A nanobody against an archaeal DUF488 domain-containing protein

Target sequence: MKKRIFLSFMTLFTRCILSSRDLRDGLRISVMSRHTLEDGITPDPRIHHTLYDEWNRVLSAPAKFVGAYYRKEIDWKLFEKSYLEYLKEPVIAYHVENIARIAFSLPITLLCIEEKADRCHRRLLAEECQWHMPGLEVIHR

Starting nanobody: EVQLVESGGGLVQAGESLRLSCAASGSIDGINYMGWYRQPPGKQREGVAAIYSSGRLRYAESVKGRFAISKANAKNTVYLQMNSLRPEDTAVYYCKVNTEDAAYWGQGTQVTVSS

Predicted structure:
């Protein structure tokens, strides 16, 4: 039992993409739909390619949900429901399980633009990974 | 660090109910997840039910409609009400709690459902 041992594998983190790299981050994966300002067009100059190691667009929130949320056409509850249904589609669920499985051998940090995970799809994705892989430790930084 | 104390397991007959409890103590600030997992004999540990910091609930498909997870925030305690128990629910049940920097597991409590 015990468990609070200093092991960094089997851990999935979430962080803001603008956060400074931390030795605990492992593989930093952007799950943003786009690396743009809120207009969905203008590149966000704060998001330099060195801030992430991989950009996983399959697991990002579909652009239509992101756009509707920012235009205030849907609230967080509907965005959350829509994204969770997306993650349960068979092809998408396969990718969720794959990320969860990789996290068993090296730390992964999922990145979005929001400072906190409360209203960010990165939290939902990480929690879905944990559900599929019970031994996975999920930490929202 | 967080300490978890589980209780409520036991031996029951099919169709009966049990209520599991898991009390968290210690450095409990920042708890953002509380959940139940189980390990049936000879099988790997699997998710049963969870409460996320948002209040969202999740259940394994095999227990939907029969099990209910809840929490008492003032006591930092999560409960699992298990109704209409079946022999296949026989397992060691584990409480899991996540904080911002670590995950903690309870020691497990045996639930055995006889036919």
């Amino acid at each position: 039992m015990k468990k609070r041992i200093f092991l960094s594998f089997m851990t999935l983190f979430t962080r803001c993409i603008l956060s400074s790299r931390d030795l605990r981050d492992g593989l930093r994966i952007s799950v943003m739909s786009r690396h743009t300002l809120e207009d969905g067009i203008t590149p966000d100059p704060r998001i330099h390619h060195t801030l992430y190691d991989e950009w996983n667009r399959v697991l990002s929130a579909p652009a239509k949900f992101v756009g509707a949320y920012y235009r205030k056409e849907i609230d967080w509850k509907l965005f959350e429901k829509s994204y969770l249904e997306y993650l349960k589609e068979p092809v998408i669920a396969y990718h969720v399980e794959n990320i969860a499985r990789i996290a068993f051998s090296l730390p992964i940090t999922l990145l979005c633009i929001e400072e906190k995970a409360d209203r960010c799809h990165r939290r939902l994705l990480a929690e879905e990974c944990q559900w599929h892989m019970p031994g996975l430790e999920v930490i929202h930084r | 660090e967080v300490q978890l104390v589980e209780s409520g397991g036991g031996l029951v007959q099919a169709g009966e109910s049990l209520r599991l409890s898991c009390a968290a103590s210690g450095s409990i600030d920042g708890i953002n997840y509380m959940g139940w997992y189980r390990q049936p004999p000879g099988k790997q540990r699997e998710g049963v039910a969870a409460i996320y910091s948002s209040g969202r609930l999740r259940y394994a498909e095999s227990v939907k409609g029969r099990f209910a997870i809840s929490k008492a925030n003032a006591k930092n305690t999560v409960y699992l009400q298990m109704n209409s128990l079946r022999p296949e629910d026989t397992a060691v049940y584990y409480c899991k709690v996540n904080t911002e920097d670590a995950a903690y597991w309870g020691q497990g409590t045996q639930v055995t459902v006889s036919s």

The starting binder met the target's helices around E80, L84 and E127 to W131, its P134 loop and its E137 strand. Numbering is sequential along each chain, with no antibody scheme. All structures and binding effects came from computation, not measurement.

Design 1. R58->K and A103->S were made together. CDR2's R58 had formed a salt bridge with target E128 and rested on W131, while CDR3's A103 lay against target E137, hydrogen-bonded through its own backbone. The takeaway was that predicted binding deteriorated. No reliable pose emerged, and neither change could be singled out.

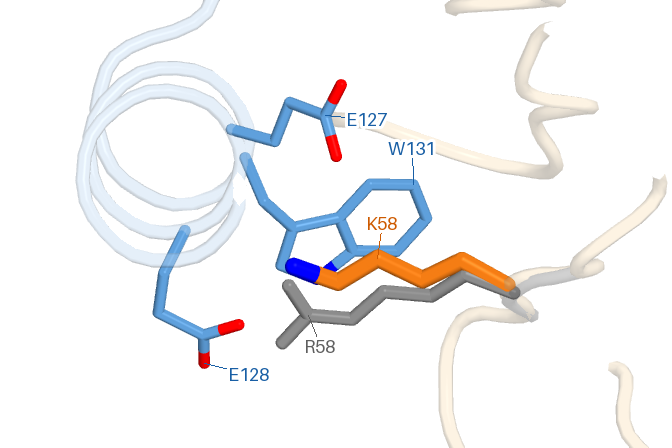
R58->K near target E127, E128 and W131, with the variant laid onto the earlier pose (old side chain gray, new orange, target residues blue). Throughout, dashed lines are the polar contacts of just the one model drawn; the description keeps to bonds found in a majority of the models.

Design 2. E100->T changed a CDR3 residue that had only grazed target I139. With this change, the binder was predicted to bind about as before. Threonine merely brushed target E137 and I139, so the position probably contributed little in this pose. The start remained the running best.

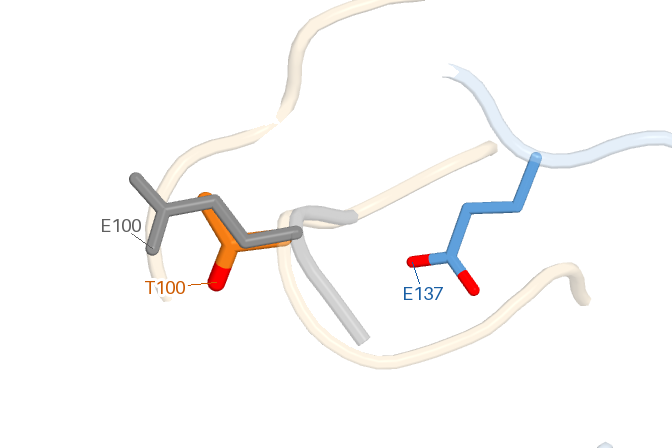
E100->T near target E137, with the old binder laid onto the new pose.

Design 3. R58->K alone replaced the arginine contacting target E128 and W131. There was reason to expect weaker binding, and the change was dropped. The pose was uncertain. Lysine keeps the charge but lacks the flat guanidinium group, which may suit a site with both a carboxylate and an aromatic ring.

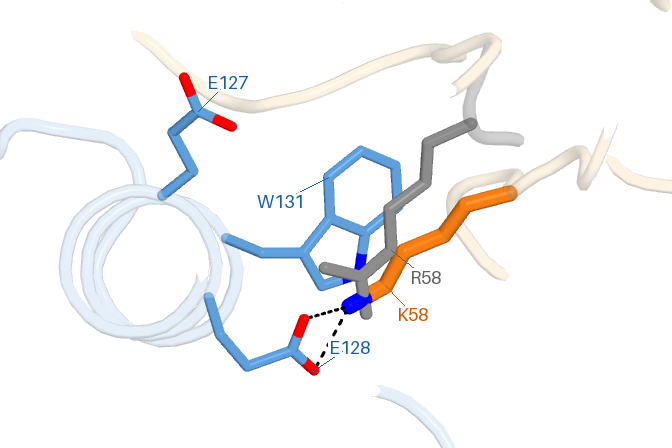
R58->K beside target E127, E128 and W131.

Design 4. S53->L and S54->E were made in CDR2. S53 had no consistent partner, and S54 had skimmed target E80 and R123. What the pair did was boost predicted binding greatly, and it became the running best. In a shifted pose, L53 sat against target D118 and R123, and E54 formed a salt bridge with target R119. Binder N98 gained a hydrogen bond to target Q130, K96 lost its bonds to the target's P134 and L136 backbone, and E100 neared the like-charged target D118. Added nonpolar bulk and charge pairing could both have helped.

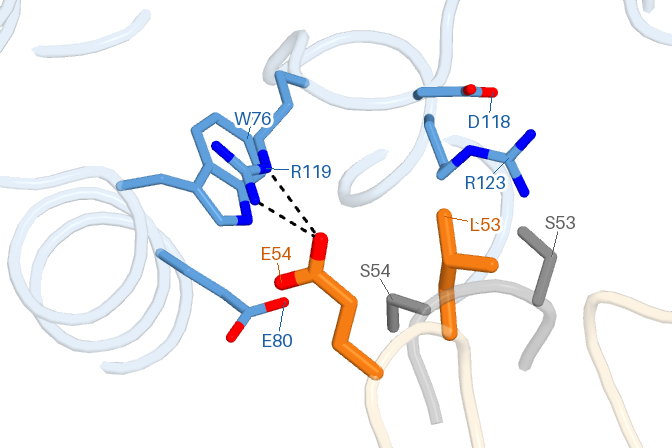
S53->L and S54->E among target W76, E80, D118, R119 and R123.

Design 5. Y52->H and L53->K altered CDR2 residues that had leaned on target E127 and on D118 and R123, respectively. The predicted affinity trailed that of the running best by far. No dependable pose was found. Histidine may have offered too little surface, or lysine may have been repelled by target R123.

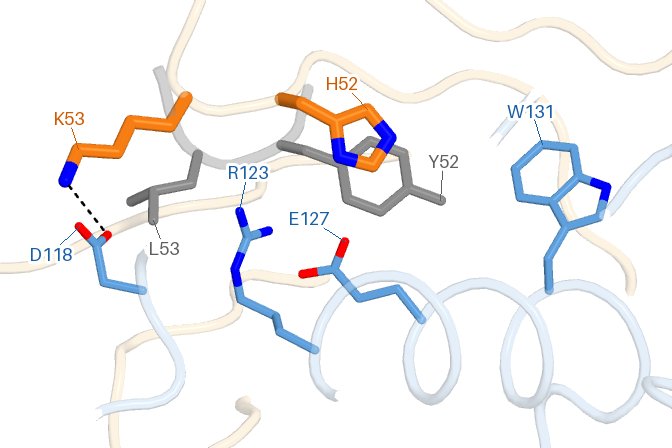
Y52->H and L53->K near target D118, R123, E127 and W131.

Design 6. R56->K was paired with D101->E. CDR2's R56 had bridged to target E80 and E127 and lain against L84, while CDR3's D101 had hardly reached target E137 and I139. Carrying both, the binder was greatly impaired in predicted binding. Although the charges were conserved, the pose was unresolved, leaving the cause unclear.

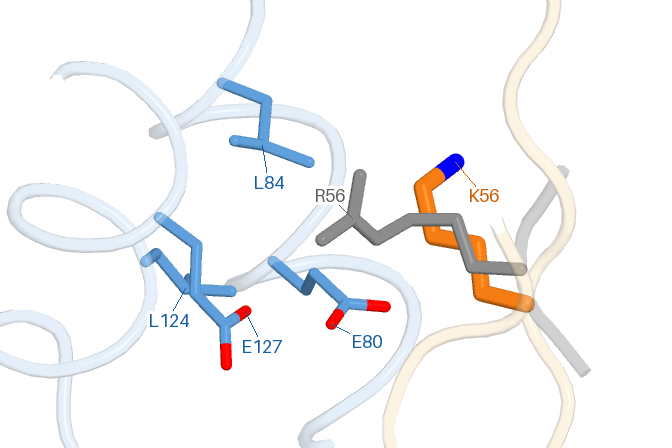
R56->K near target E80, L84, L124 and E127.

Design 7. R58->L replaced the arginine that paired with target E128 and covered W131, close to the like-charged K88. The takeaway was a large deterioration in predicted binding. No trustworthy pose resulted. Losing the salt bridge presumably outweighed any relief from repulsion by target K88.

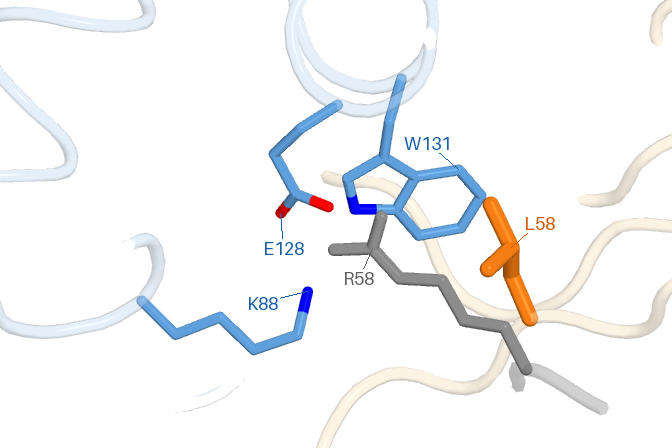
R58->L beside target K88, E128 and W131.

Design 8. Y52->R replaced the tyrosine resting on target E127. Once it was adopted, the binder was predicted to bind more tightly, making this the running best. R52 formed salt bridges with target E127 and E128 and lay against L84. Binder R56 gave up target E127 but reached K81 and the K77 backbone, while binder Y33 settled against E127. A long, positive side chain seemed to complement this acidic patch better than tyrosine.

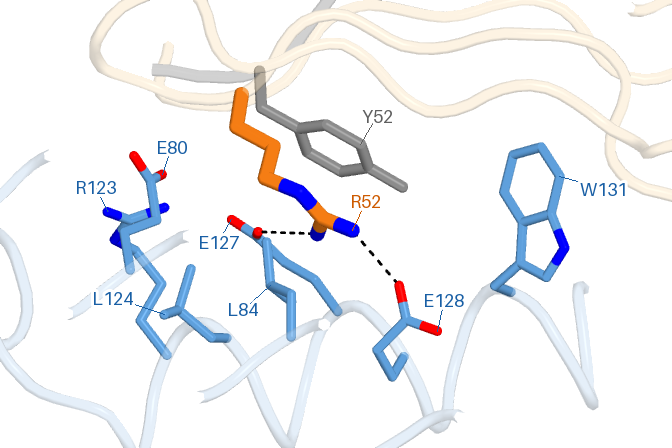
Y52->R among target E80, L84, R123, L124, E127, E128 and W131.

Design 9. Y59->S came with K96->E. CDR2's Y59 had grazed target W131, and CDR3's K96 had touched target Q130 and hydrogen-bonded to the P134 backbone. There was reason to expect much weaker binding. The model gave no firm pose. Glutamate cannot donate that hydrogen bond, though losing the tyrosine may also have mattered.

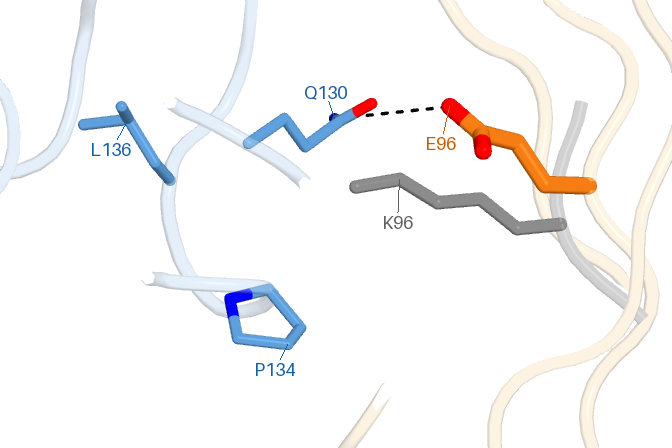
K96->E near target Q130, P134 and L136.

Design 10. R52->T and K96->S replaced the binder's partners for target L84, E127 and E128 and for target Q130 and P134, respectively. What they did was sharply reduce predicted binding. No convincing pose appeared. Threonine could not supply the salt bridges of R52, a plausible cause, but serine's share was unknown.

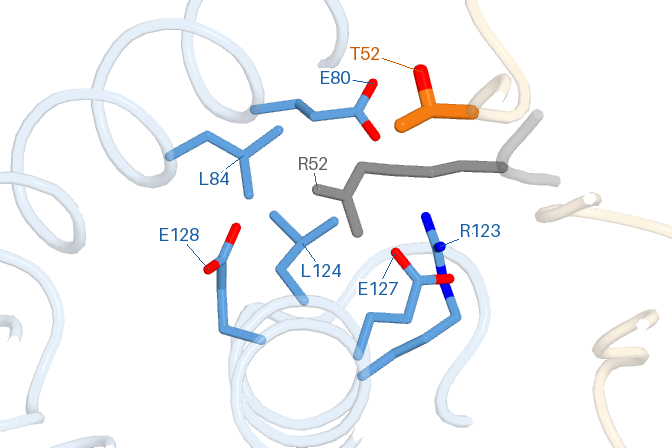
R52->T among target E80, L84, R123, L124, E127 and E128.

Design 11. R56->Y was combined with R58->K. R56 had paired with target E80, bonded to the K77 backbone and touched K81 and L84, while R58 engaged target E128 and W131. The predicted affinity fell far below that of the running best. Y56 still lay along target E80, K81 and L84, without the salt bridge or hydrogen bond, and K58 kept both partners. The lost polar contacts may have contributed, but neither change was isolated here.

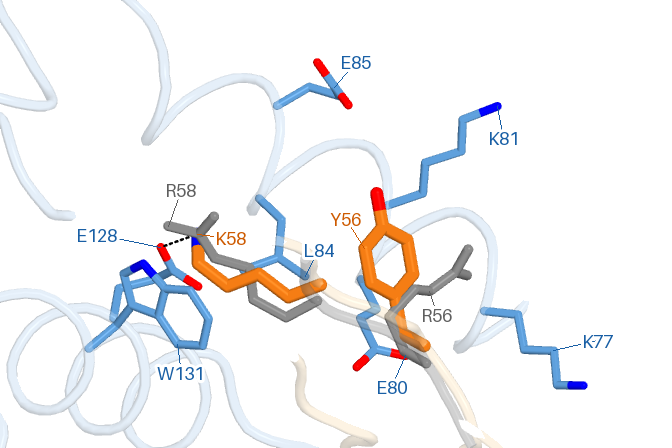
R56->Y and R58->K near target K77, E80, K81, L84, E85, E128 and W131.

Design 12. A50->T accompanied R58->L. CDR2's A50 had just brushed target W131, which R58 contacted along with E128. Carrying these changes, the binder was severely impaired in predicted binding. There was no reliable pose. R58->L alone had done similar damage, so little could be inferred about threonine.

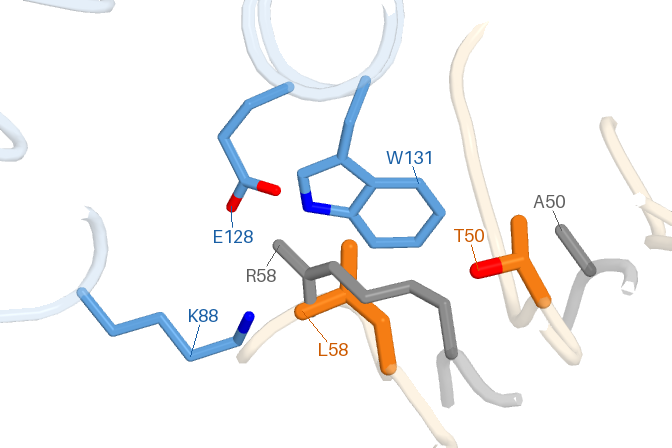
A50->T and R58->L near target K88, E128 and W131.

Design 13. N98->A and A103->S were made in CDR3. N98 had hydrogen-bonded to target Q130, and A103 had lain against target E137 with a backbone hydrogen bond. The takeaway was that predicted binding improved, and this became the running best. A98 had no lasting contact, while S103 kept the backbone bond. In the binder's framework, Y37 now bonded to target Q130 and R45 met target P134. A smaller residue 98 may have let the framework approach, though neither change could be credited alone.

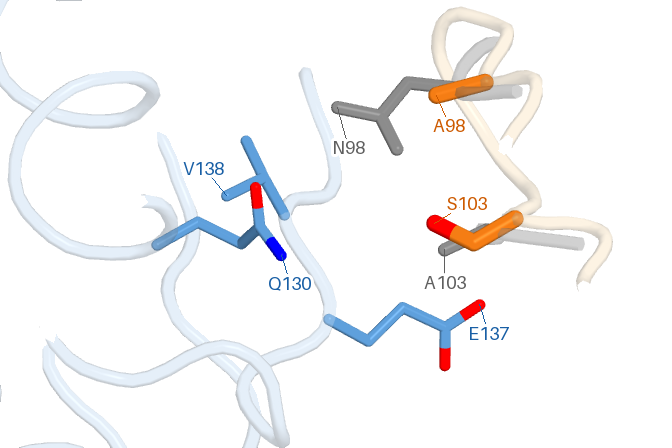
N98->A and A103->S near target Q130, E137 and V138.

Design 14. R58->K was joined with E100->T. R58 had contacted target K88, E128 and W131. E100, near target D118, had rested on target H140 with a hydrogen bond between their backbones. With both changes, the binder was predicted to bind more loosely. K58 kept target E128 and W131, and T100 kept only the backbone bond. The new contacts of binder Y37 and R45 vanished, as did that of R56 with target L84, suggesting a less snug fit.

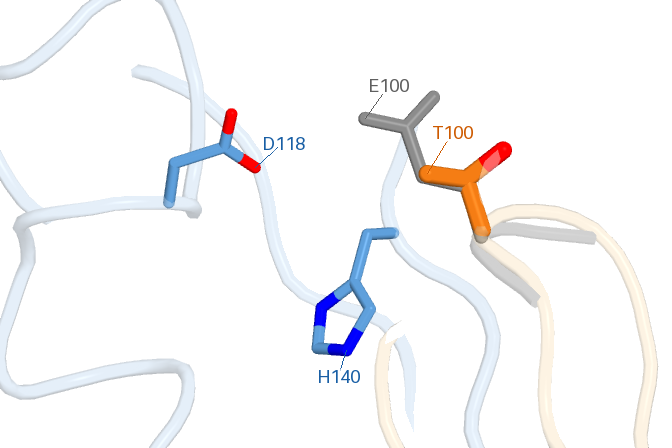
E100->T beside target D118 and H140.

Design 15. R56->N came with K96->H. R56 had spanned target K77, E80, K81 and L84, and K96 had hydrogen-bonded to target Q130. There was reason to expect neither stronger nor weaker binding, so the running best stood. N56 touched only target E80, and H96 scarcely reached Q130. Binder R52 and S103 added packing against target E127 and E137, respectively, but the contacts did not fully explain the tolerance.

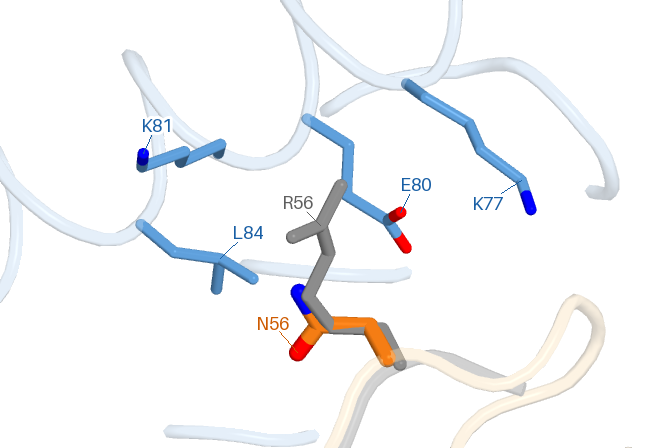
R56->N near target K77, E80, K81 and L84.

Design 16. R58->K was paired with A102->R. R58 had met target K88, E128 and W131, while CDR3's A102 had skimmed target E137 and I139. What the pair did was leave predicted binding about as it was, and it was not kept. K58 retained target E128 and W131, R102 only grazed target E137, and binder S103 gained a hydrogen bond to E137. That bond may have offset a cost from lysine.

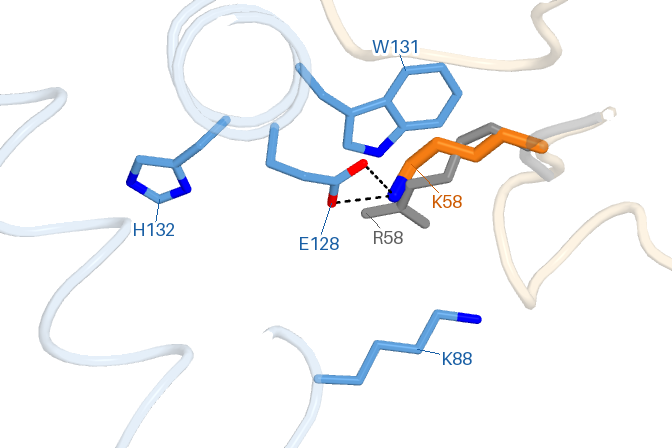
R58->K beside target K88, E128, W131 and H132.

The overall best was design 13, carrying Y52->R, S53->L, S54->E, N98->A and A103->S. It had a confidently modelled interface and far better predicted binding than the start.

Final nanobody: EVQLVESGGGLVQAGESLRLSCAASGSIDGINYMGWYRQPPGKQREGVAAIRLEGRLRYAESVKGRFAISKANAKNTVYLQMNSLRPEDTAVYYCKVATEDASYWGQGTQVTVSS

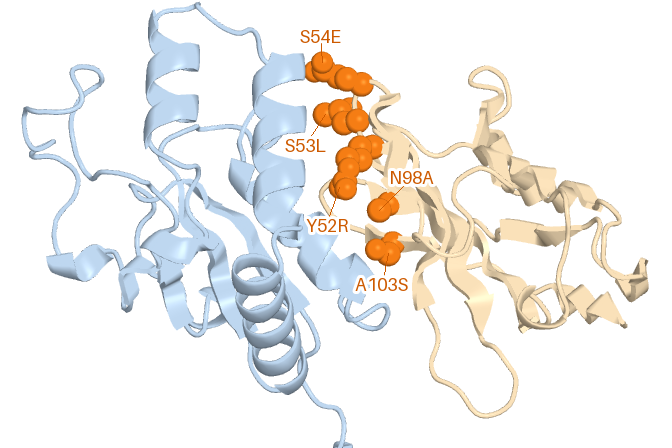
The final complex, with the target pale blue, the binder pale orange and side chains differing from the start as orange spheres.

The predictions favored a CDR2 matched to the target's charges: arginine at binder 52 for target E127 and E128, and arginine at 58 for target E128 and W131. Leucine at binder 53 and glutamate at 54, favored as a pair, met target D118, R123 and R119. Arginine at binder 56 fitted the target's E80 helix, although asparagine was tolerated alongside K96->H. Small residues at binder 98 and 103 were favored together, with framework Y37, R45 and W105 around target Q130 and P134, and the CDR3 backbone bonding to target E137 and H140.

The predictions argued most clearly against leucine at binder 58, and lysine there never improved a design. They also disfavored histidine or threonine at 52, lysine at 53, lysine or tyrosine at 56, and glutamate or serine at 96, though each of these was tried only with another change.